# Side-chain swaps in an antibody against 7,8-dihydroneopterin aldolase

The target is 7,8-dihydroneopterin aldolase from Bacteroidota.

Target sequence: MQITIKLKKMRFYAYHGLLPQERITGNNFVVEIIFTADVARSLESDNVDDTINYAAVYNLVKAEMAKPSRLLEHVAGRIFSKIKASFPEITSLKVALAKLNPPVGGEVDASEVIITDNGHPQL

Starting antibody Fv, numbered sequentially along each chain: VH: EVQLQESGPSLVKPSQTLSLTCSVTGDSVTVYIWSWIRKFPGNKLEYMGYILRSGSTYYHPSLKSRISITRDTSKNQHYLQLSSVTTEDTATYYCANYQGDYWGEGTLVTVSA VL: DIVLTQSPATLSVTPGDSVSLSCRASQSIYMSVHWYQQKSHESPRLLIKYADILESGIPSRFSGSGSGTDFTLSINSVETEDFGMYFCQQALNYPYTFGGGTKLEIK

The two are predicted to dock like this:
């Protein structure tokens, strides 16, 4: 059984950024995660042990967001890798990390990094 | 503790089907995603494919016309079949779990006339 | 397919030396690389997953680093039991692929 789960618009205040001031004062971020998982019997059993605990996924994201980095790609990469390592039943994963109101010298609503795998081709 | 053991013929003739069994002990075959990997002469490794806990399979594109990975829950085994073999299929075949932390001992299969 | 190039092909060292093995990907795989050790007549053994996560039961003298296209497996103070083949594997996109290996041998 494969299911797709989306954790929409998880909001964090965090200290990622290339500029030193960003790592002191922080910024608002939004993380969105979409994954497909190979679950045994969650649709039939109503048993939390038969599905991915998406509260555990959220807590993993929260932990990585608490570790400042200069590059958003690095943060998104850590999130991607930690989720894949912790939940081997995930067969495809997309991580989108957006910095709101980025300090780019103009009016930009967000800068966003998206990491995705190829979703395991089927036959 | 999970343990894996490959079994099957060590010699297969060209054009025949190679059939291997991976016997799983220490847990149910349905608990893990199972992979088959082979190592050619010269230390080249190839990730052949895997079977999900759901039973869905994923195969290396170069093999997908010839490969089948299946399982039998009553025997706690999973299987590799590779049809229409040639001498280029001579390799050591391993079963492993998808994460790569459990591996069988490997079995050398020689394809020769 | 994502090609992984390992260098050097062979590394000859004395026990006690510290070494670094290189794996380079043909395109960014972020941190999606695993490292395996394979000794003669043994099955591969997972050492490092996702670039820098040490697998349970692996000695702390092993470590991994890198992101993007360039990855390193480091062995601090090589022991006699460490000699053998080392392979990297990309774990981002199927089909998963392996590097050609580095042979670590006694000088």
């Amino acid at each position: 059984m494969q299911i797709t789960i989306k954790l929409k618009k998880m909001r964090f205040y965090a200290y990622h950024g290339l500029l030193p001031q960003e790592r002191i004062t922080g910024n608002n971020f939004v993380v969105e995660i979409i994954f497909t998982a190979d679950v045994a019997r969650s649709l039939e059993s109503d048993n939390v042990d038969d599905t991915i605990n998406y509260a555990a996924v959220y807590n993993l994201v929260k932990a990585e967001m608490a570790k400042p980095s200069r590059l958003l790609e690095h943060v998104a990469g850590r999130i991607f890798s930690k989720i894949k390592a912790s939940f081997p039943e995930i067969t495809s994963l997309k991580v989108a990390l957006a910095k709101l109101n980025p300090p780019v010298g103009g009016e930009v609503d967000a800068s966003e990094v998206i990491i995705t795998d190829n979703g395991h081709p089927q036959l | 503790e999970v343990q894996l053991q490959e079994s099957g013929p060590s010699l297969v003739k060209p054009s025949q089907t190679l059939s291997l069994t991976c016997s799983v002990t220490g847990d149910s075959v349905t608990v893990y995603i199972w992979s088959w990997i082979r190592k050619f002469p010269g230390n080249k490794l190839e990730y052949m494919g895997y079977i999900l806990r759901s039973g869905s399979t994923y195969y290396h594109p170069s093999l997908k016309s010839r490969i089948s990975i299946t399982r039998d829950t009553s025997k706690n085994q999973h299987y590799l079949q590779l049809s229409s073999v040639t001498t280029e299929d001579t390799a050591t075949y391993y079963c492993a779990n998808y994460q790569g932390d459990y591996w069988g001992e490997g079995t050398l299969v020689t394809v020769s006339a | 397919d994502i090609v992984l190039t390992q260098s050097p092909a062979t590394l000859s060292v004395t026990p006690g030396d510290s070494v670094s093995l290189s794996c380079r990907a043909s395109q960014s795989i972020y941190m999606s690389v695993h490292w395996y050790q394979q000794k003669s007549h043994e099955s591969p053994r997972l050492l490092i997953k996702y670039a820098d996560i040490l697998e349970s039961g692996i000695p702390s003298r092993f470590s991994g680093s890198g992101s993007g296209t360039d990855f390193t497996l480091s062995i601090n103070s090589v022991e006699t039991e460490d000699f053998g083949m080392y392979f990297c594997q990309q774990a981002l996109n199927y089909p998963y692929t392996f590097g050609g290996g580095t042979k670590l041998e006694i000088k």

All structures and binding outcomes here are computed predictions, not laboratory measurements.

## Heavy-chain V31S + Y98R and light-chain L92F

What happens when heavy-chain V31S + Y98R joins light-chain L92F? The calculation favors this mutant, making it the parent sequence. In CDR-L3, Phe92 keeps leucine's contacts with target Phe80 and Asp117 and adds Ile115, suggesting that a ring covers this partly hydrophobic patch better. Heavy-chain position 31 makes no lasting contact either way, while Arg98 grazes target Pro88 and Ile90 where tyrosine grazed Pro88 and His120. No swap can be credited alone.

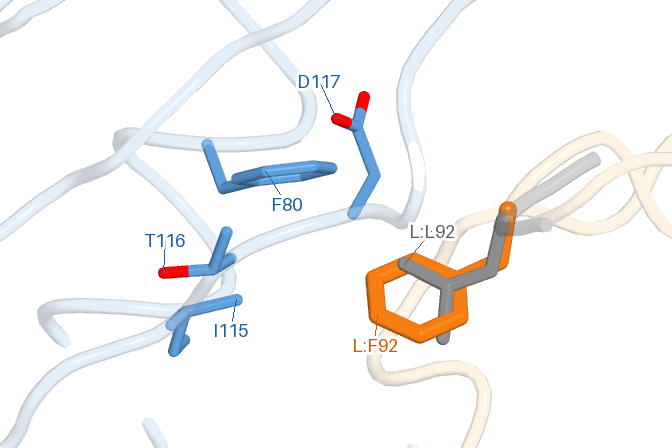
Light-chain L92F beside target Phe80, Ile115 and Asp117, with the old side chain gray, the new one orange and the target blue. Each close-up shows one of several predicted models, with close polar atoms joined by dashes; the discussion ignores those that don't recur across predictions.

## Heavy-chain L52R and light-chain F92Y

How does heavy-chain L52R fare with light-chain F92Y? Predicted affinity is far lower, and no reliable binding pose emerges. In CDR-H2, Leu52 rests against target Asp38, Thr91 and His120. Arginine may be too long there despite the nearby acid, or Tyr92's hydroxyl may be awkward to bury. The parent sequence stands.

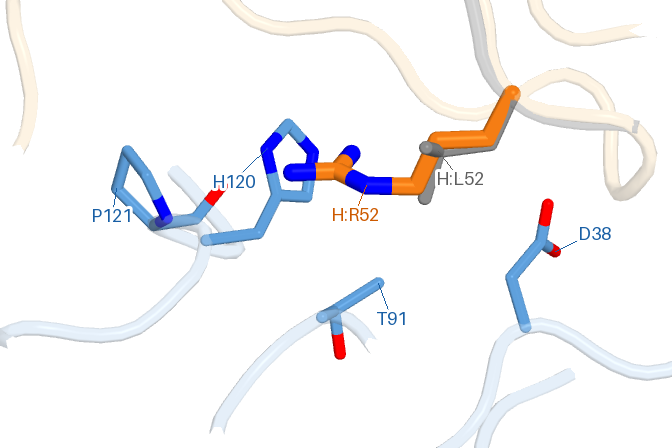
Heavy-chain L52R, overlaid on the parent pose, near target Asp38, Thr91 and His120.

## Heavy-chain Y58L and light-chain Y50R

What comes of replacing tyrosines through heavy-chain Y58L and light-chain Y50R? The mutant is far inferior by the score and is dropped, with no dependable pose. In the parent sequence, heavy-chain Tyr58 lies against target His120 and Pro121, and light-chain Tyr50 covers Ser81, Lys84 and Ala85 on a target helix. Losing either flat ring could be costly, and arginine might also repel Lys84.

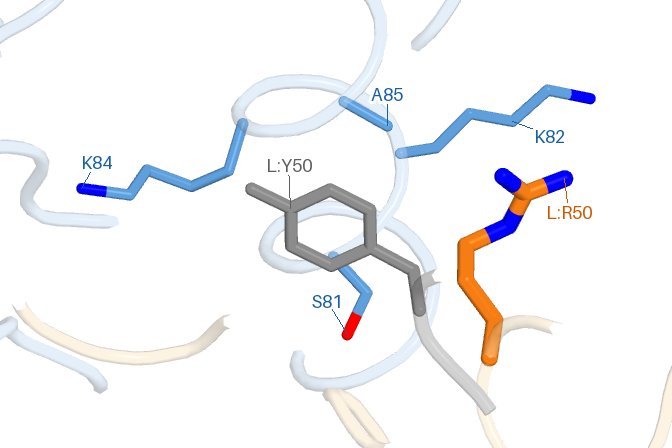
Light-chain Y50R near target Ser81, Lys82, Lys84 and Ala85.

## Light-chain Y94T

What does light-chain Y94T do alone? Predicted affinity is higher, and Thr94 is carried forward. Tyrosine at this CDR-L3 position touches target Pro121 and hydrogen-bonds to Asn118 through its backbone. Threonine keeps the backbone bond and adds a side-chain bond to Asn118. That short hydroxyl's fit apparently outweighs the lost Pro121 contact and the loss of heavy-chain Tyr58's contact with target His120.

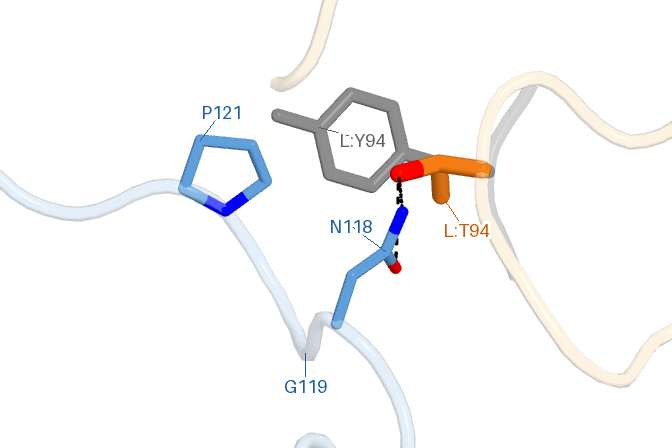
Light-chain Y94T beside target Asn118, Gly119 and Pro121.

## Heavy-chain Y50I + S54W

How does CDR-H2 respond to heavy-chain Y50I + S54W? The calculation strongly disfavors the pair and cannot place the antibody with confidence. Isoleucine cannot reproduce Tyr50's hydrogen bond to target His120. Tryptophan may also crowd the spot where little Ser54 touches target Met1 and bonds to Asp38 through its backbone. Neither swap is kept.

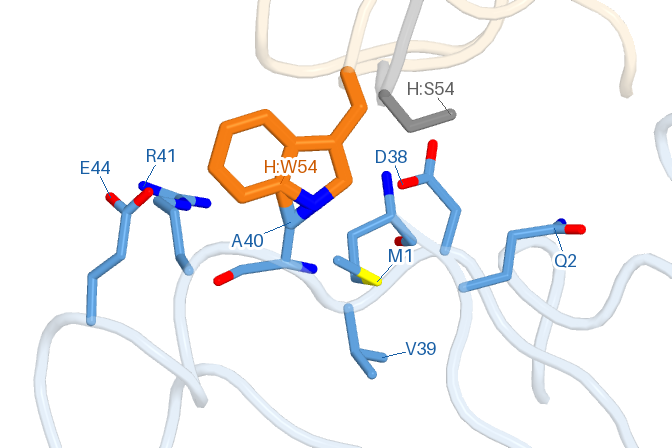
Heavy-chain S54W near target Met1, Gln2 and Asp38.

## Heavy-chain S54D and light-chain Y50D + F92S

What follows from heavy-chain S54D with light-chain Y50D + F92S? Predicted affinity is much lower and the pose is uncertain, so the parent sequence stays. Asp54 would bring a negative charge close to target Asp38. The light chain meanwhile loses the rings that cover the target helix and the Phe80 patch. Any of these could be responsible.

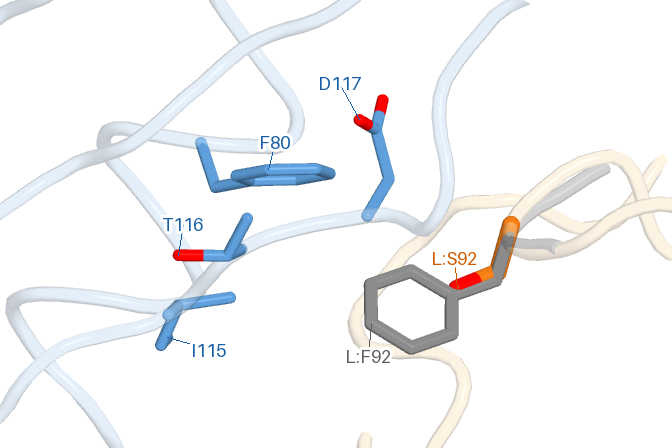
Light-chain F92S, overlaid on the parent pose, near target Phe80, Ile115 and Asp117.

## Heavy-chain I33T and light-chain T94W

Where does heavy-chain I33T with light-chain T94W lead? This mutant is inferior by the score and is set aside. Trp94 keeps the backbone bond to target Asn118 but loses threonine's side-chain bond, consistent with a preference for a small hydroxyl there. However, Thr33 in CDR-H1 also gives up isoleucine's faint contacts with target Asp38 and Pro88, and heavy-chain Leu52 parts from His120.

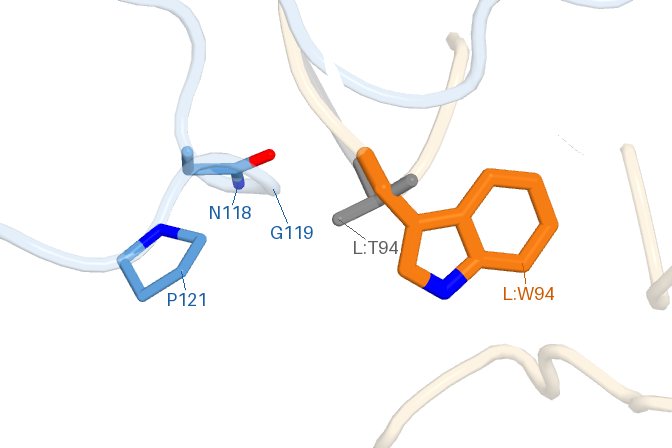
Light-chain T94W beside target Asn118, Gly119 and Pro121.

## Light-chain M31S + N93Y

What is the effect of light-chain M31S + N93Y? The calculation heavily disfavors it, finding no trustworthy pose, and it is discarded. Met31 only brushes target Ser81, whereas Asn93 nestles against target Asn118 and hydrogen-bonds to its backbone. Replacing that compact amide with a bulky ring seems the likelier cause, though the swaps are not separated.

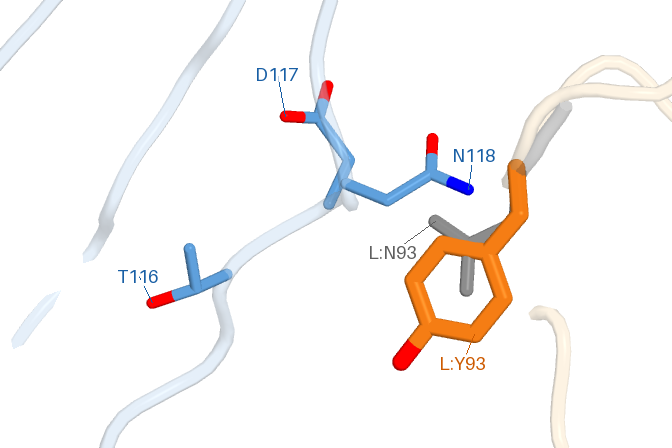
Light-chain N93Y, overlaid on the parent pose, near target Thr116, Asp117 and Asn118.

## Heavy-chain I33V + Y50H and light-chain M31F

How do heavy-chain I33V + Y50H and light-chain M31F work together? Predicted affinity is lower, leaving the parent sequence unchanged. In CDR-L1, Phe31 spreads over target His74, Gly77, Arg78 and Ser81, far beyond methionine's reach. But heavy-chain His50 loses tyrosine's hydrogen bond and only skims target His120, Val33 no longer reaches Pro88, and Tyr58 leaves Pro121. These losses may outweigh both the new ring contacts and a bond gained between heavy-chain Ser54 and target Asp38.

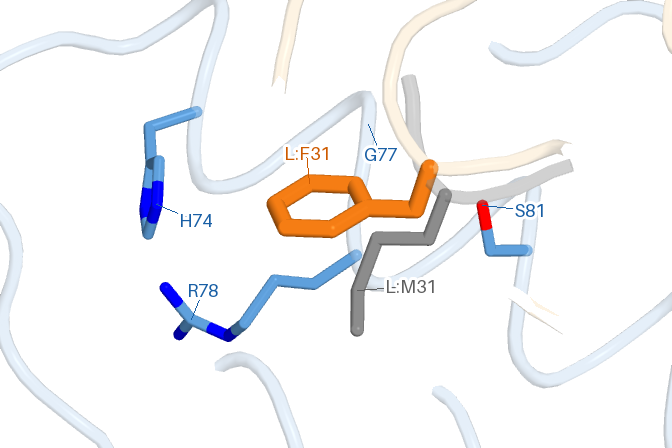
Light-chain M31F beside target His74, Gly77, Arg78 and Ser81.

## Heavy-chain T30L and light-chain M31F

What if light-chain M31F is paired with heavy-chain T30L instead? The mutant is superior by the score and becomes the parent sequence. Phe31 covers the same stretch of target helix, where the absence of a side chain at Gly77 plausibly leaves room for a ring. This time heavy-chain Ile33 and Tyr50 are retained. Neither threonine nor leucine at heavy-chain position 30 holds a target contact, so Phe31 is the likelier contributor, though it is never tested alone.

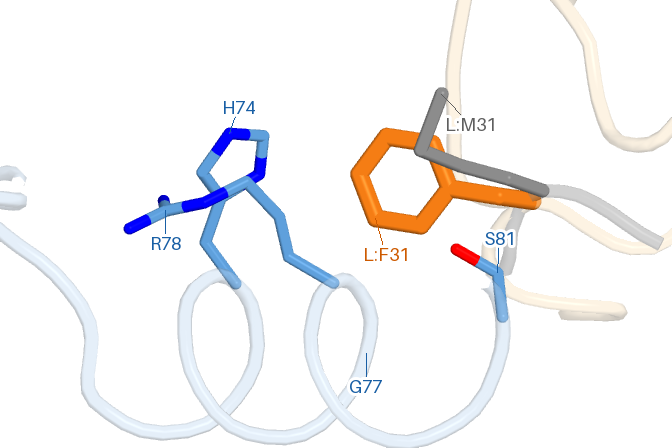
Light-chain M31F against target His74, Gly77, Arg78 and Ser81.

## Heavy-chain I33H + Y58V

What does heavy-chain I33H + Y58V bring? Predicted affinity is far lower, and both swaps are dropped. His33 grazes target Asp38, Pro88 and Glu89 just as isoleucine does. Val58, however, loses tyrosine's contact with Pro121 and only brushes His120. Heavy-chain Leu52, Arg53 and Ser54 each lose a contact too, suggesting that CDR-H2 as a whole sits less snugly.

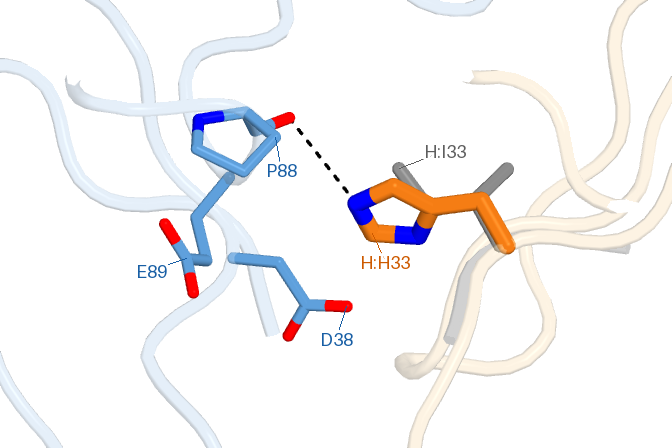
Heavy-chain I33H near target Asp38, Pro88 and Glu89.

## Heavy-chain G55E and light-chain E55L

How does heavy-chain G55E combine with light-chain E55L? The calculation favors the mutant, which takes over as the parent sequence. Neither position, in CDR-H2 and CDR-L2 respectively, touches the target consistently before or after. The contacts do not explain this gain.

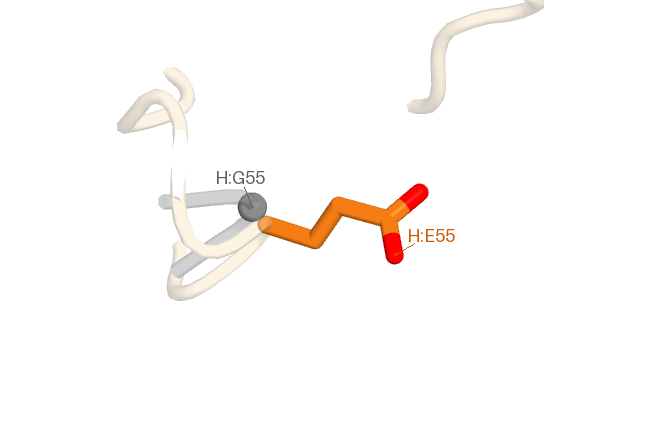
Heavy-chain G55E, with no target residue close enough to draw.

## Heavy-chain Q99V and light-chain I53F + N93S

What results from heavy-chain Q99V with light-chain I53F + N93S? It is far inferior by the score, so the parent sequence remains. In CDR-H3, Val99 still touches target Pro88 but loses glutamine's hydrogen bond to the Ala85 backbone. Light-chain Ser93 loses the bond to the Asn118 backbone, and Phe53 lacks isoleucine's slight contact with Lys82 and Ala85. Heavy-chain Tyr50 and Ser56 also lose contacts with target His120. The missing amides plausibly account for part of the decline.

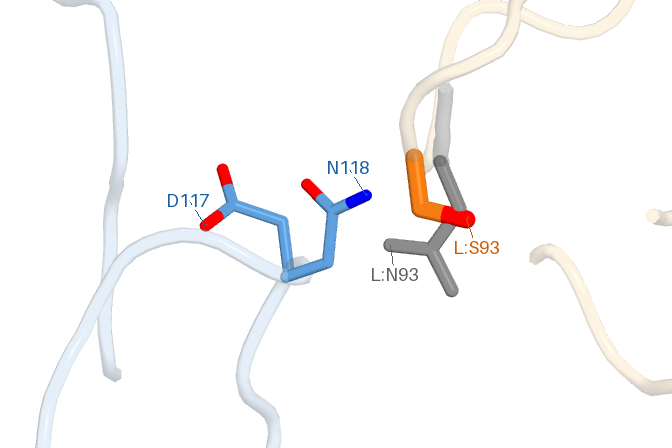
Light-chain N93S beside target Asp117 and Asn118.

## Light-chain F31L + Y50Q

How does the target helix receive light-chain F31L + Y50Q? Predicted affinity is much lower, and the mutant is not kept. Leu31 holds target Arg78 and Ser81 but loses His74 and Gly77. Gln50 holds Ser81 and Ala85 but loses Lys84. Broad rings appear to cover this surface better than these smaller side chains.

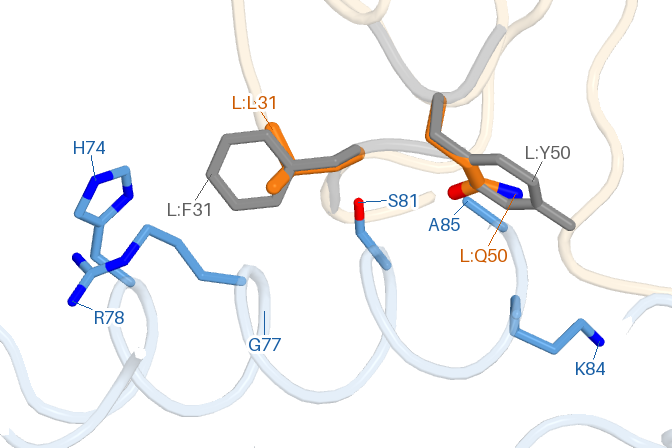
Light-chain F31L + Y50Q along target His74, Gly77, Arg78, Ser81, Lys84 and Ala85.

## The final design and what the target wants

The best design carries heavy-chain T30L + V31S + G55E + Y98R and light-chain M31F + E55L + L92F + Y94T. It is far superior to the start by the score, with a confidently predicted interface.

Final sequence: VH: EVQLQESGPSLVKPSQTLSLTCSVTGDSVLSYIWSWIRKFPGNKLEYMGYILRSESTYYHPSLKSRISITRDTSKNQHYLQLSSVTTEDTATYYCANRQGDYWGEGTLVTVSA VL: DIVLTQSPATLSVTPGDSVSLSCRASQSIYFSVHWYQQKSHESPRLLIKYADILLSGIPSRFSGSGSGTDFTLSINSVETEDFGMYFCQQAFNTPYTFGGGTKLEIK

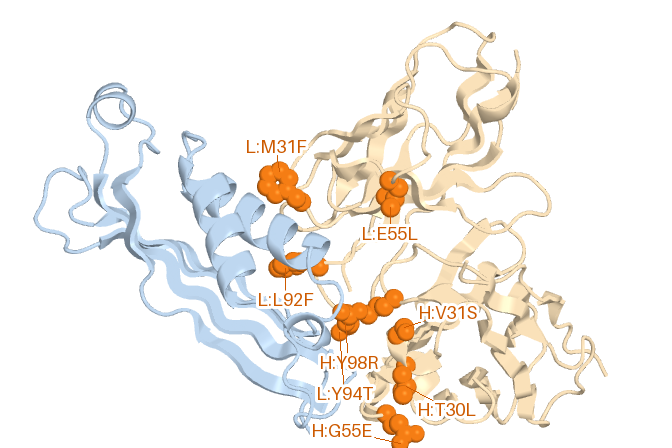
The final complex, with the target pale blue, the antibody pale orange and side chains that differ from the start as orange spheres.

The predictions favor aromatic coverage from the light chain: Phe31 and Tyr50 along the target helix from His74 to Ala85, and Phe92 over Phe80 and Ile115. At target Asn118 they favor compact hydrogen-bonding side chains, light-chain Asn93 and Thr94. Only Thr94's benefit is shown by a lone swap.

On the heavy chain, they favor keeping Tyr50 and Ser56 bonded to target His120, Tyr58 on Pro121, Leu52 against Asp38 and Thr91, and a small Ser54 beside Met1. In the final model, heavy-chain Arg53 forms a salt bridge with target Asp38, while Arg98 and Gln99 bond to the target backbone at Ala85, Pro88 and Ile90.

The calculation disfavors mutants that strip rings from the helix or the His120 region, replace the amides at light-chain 93 or heavy-chain 99, or put bulk or charge at heavy-chain 52 or 54. Because those swaps come in combinations, each warning remains an inference.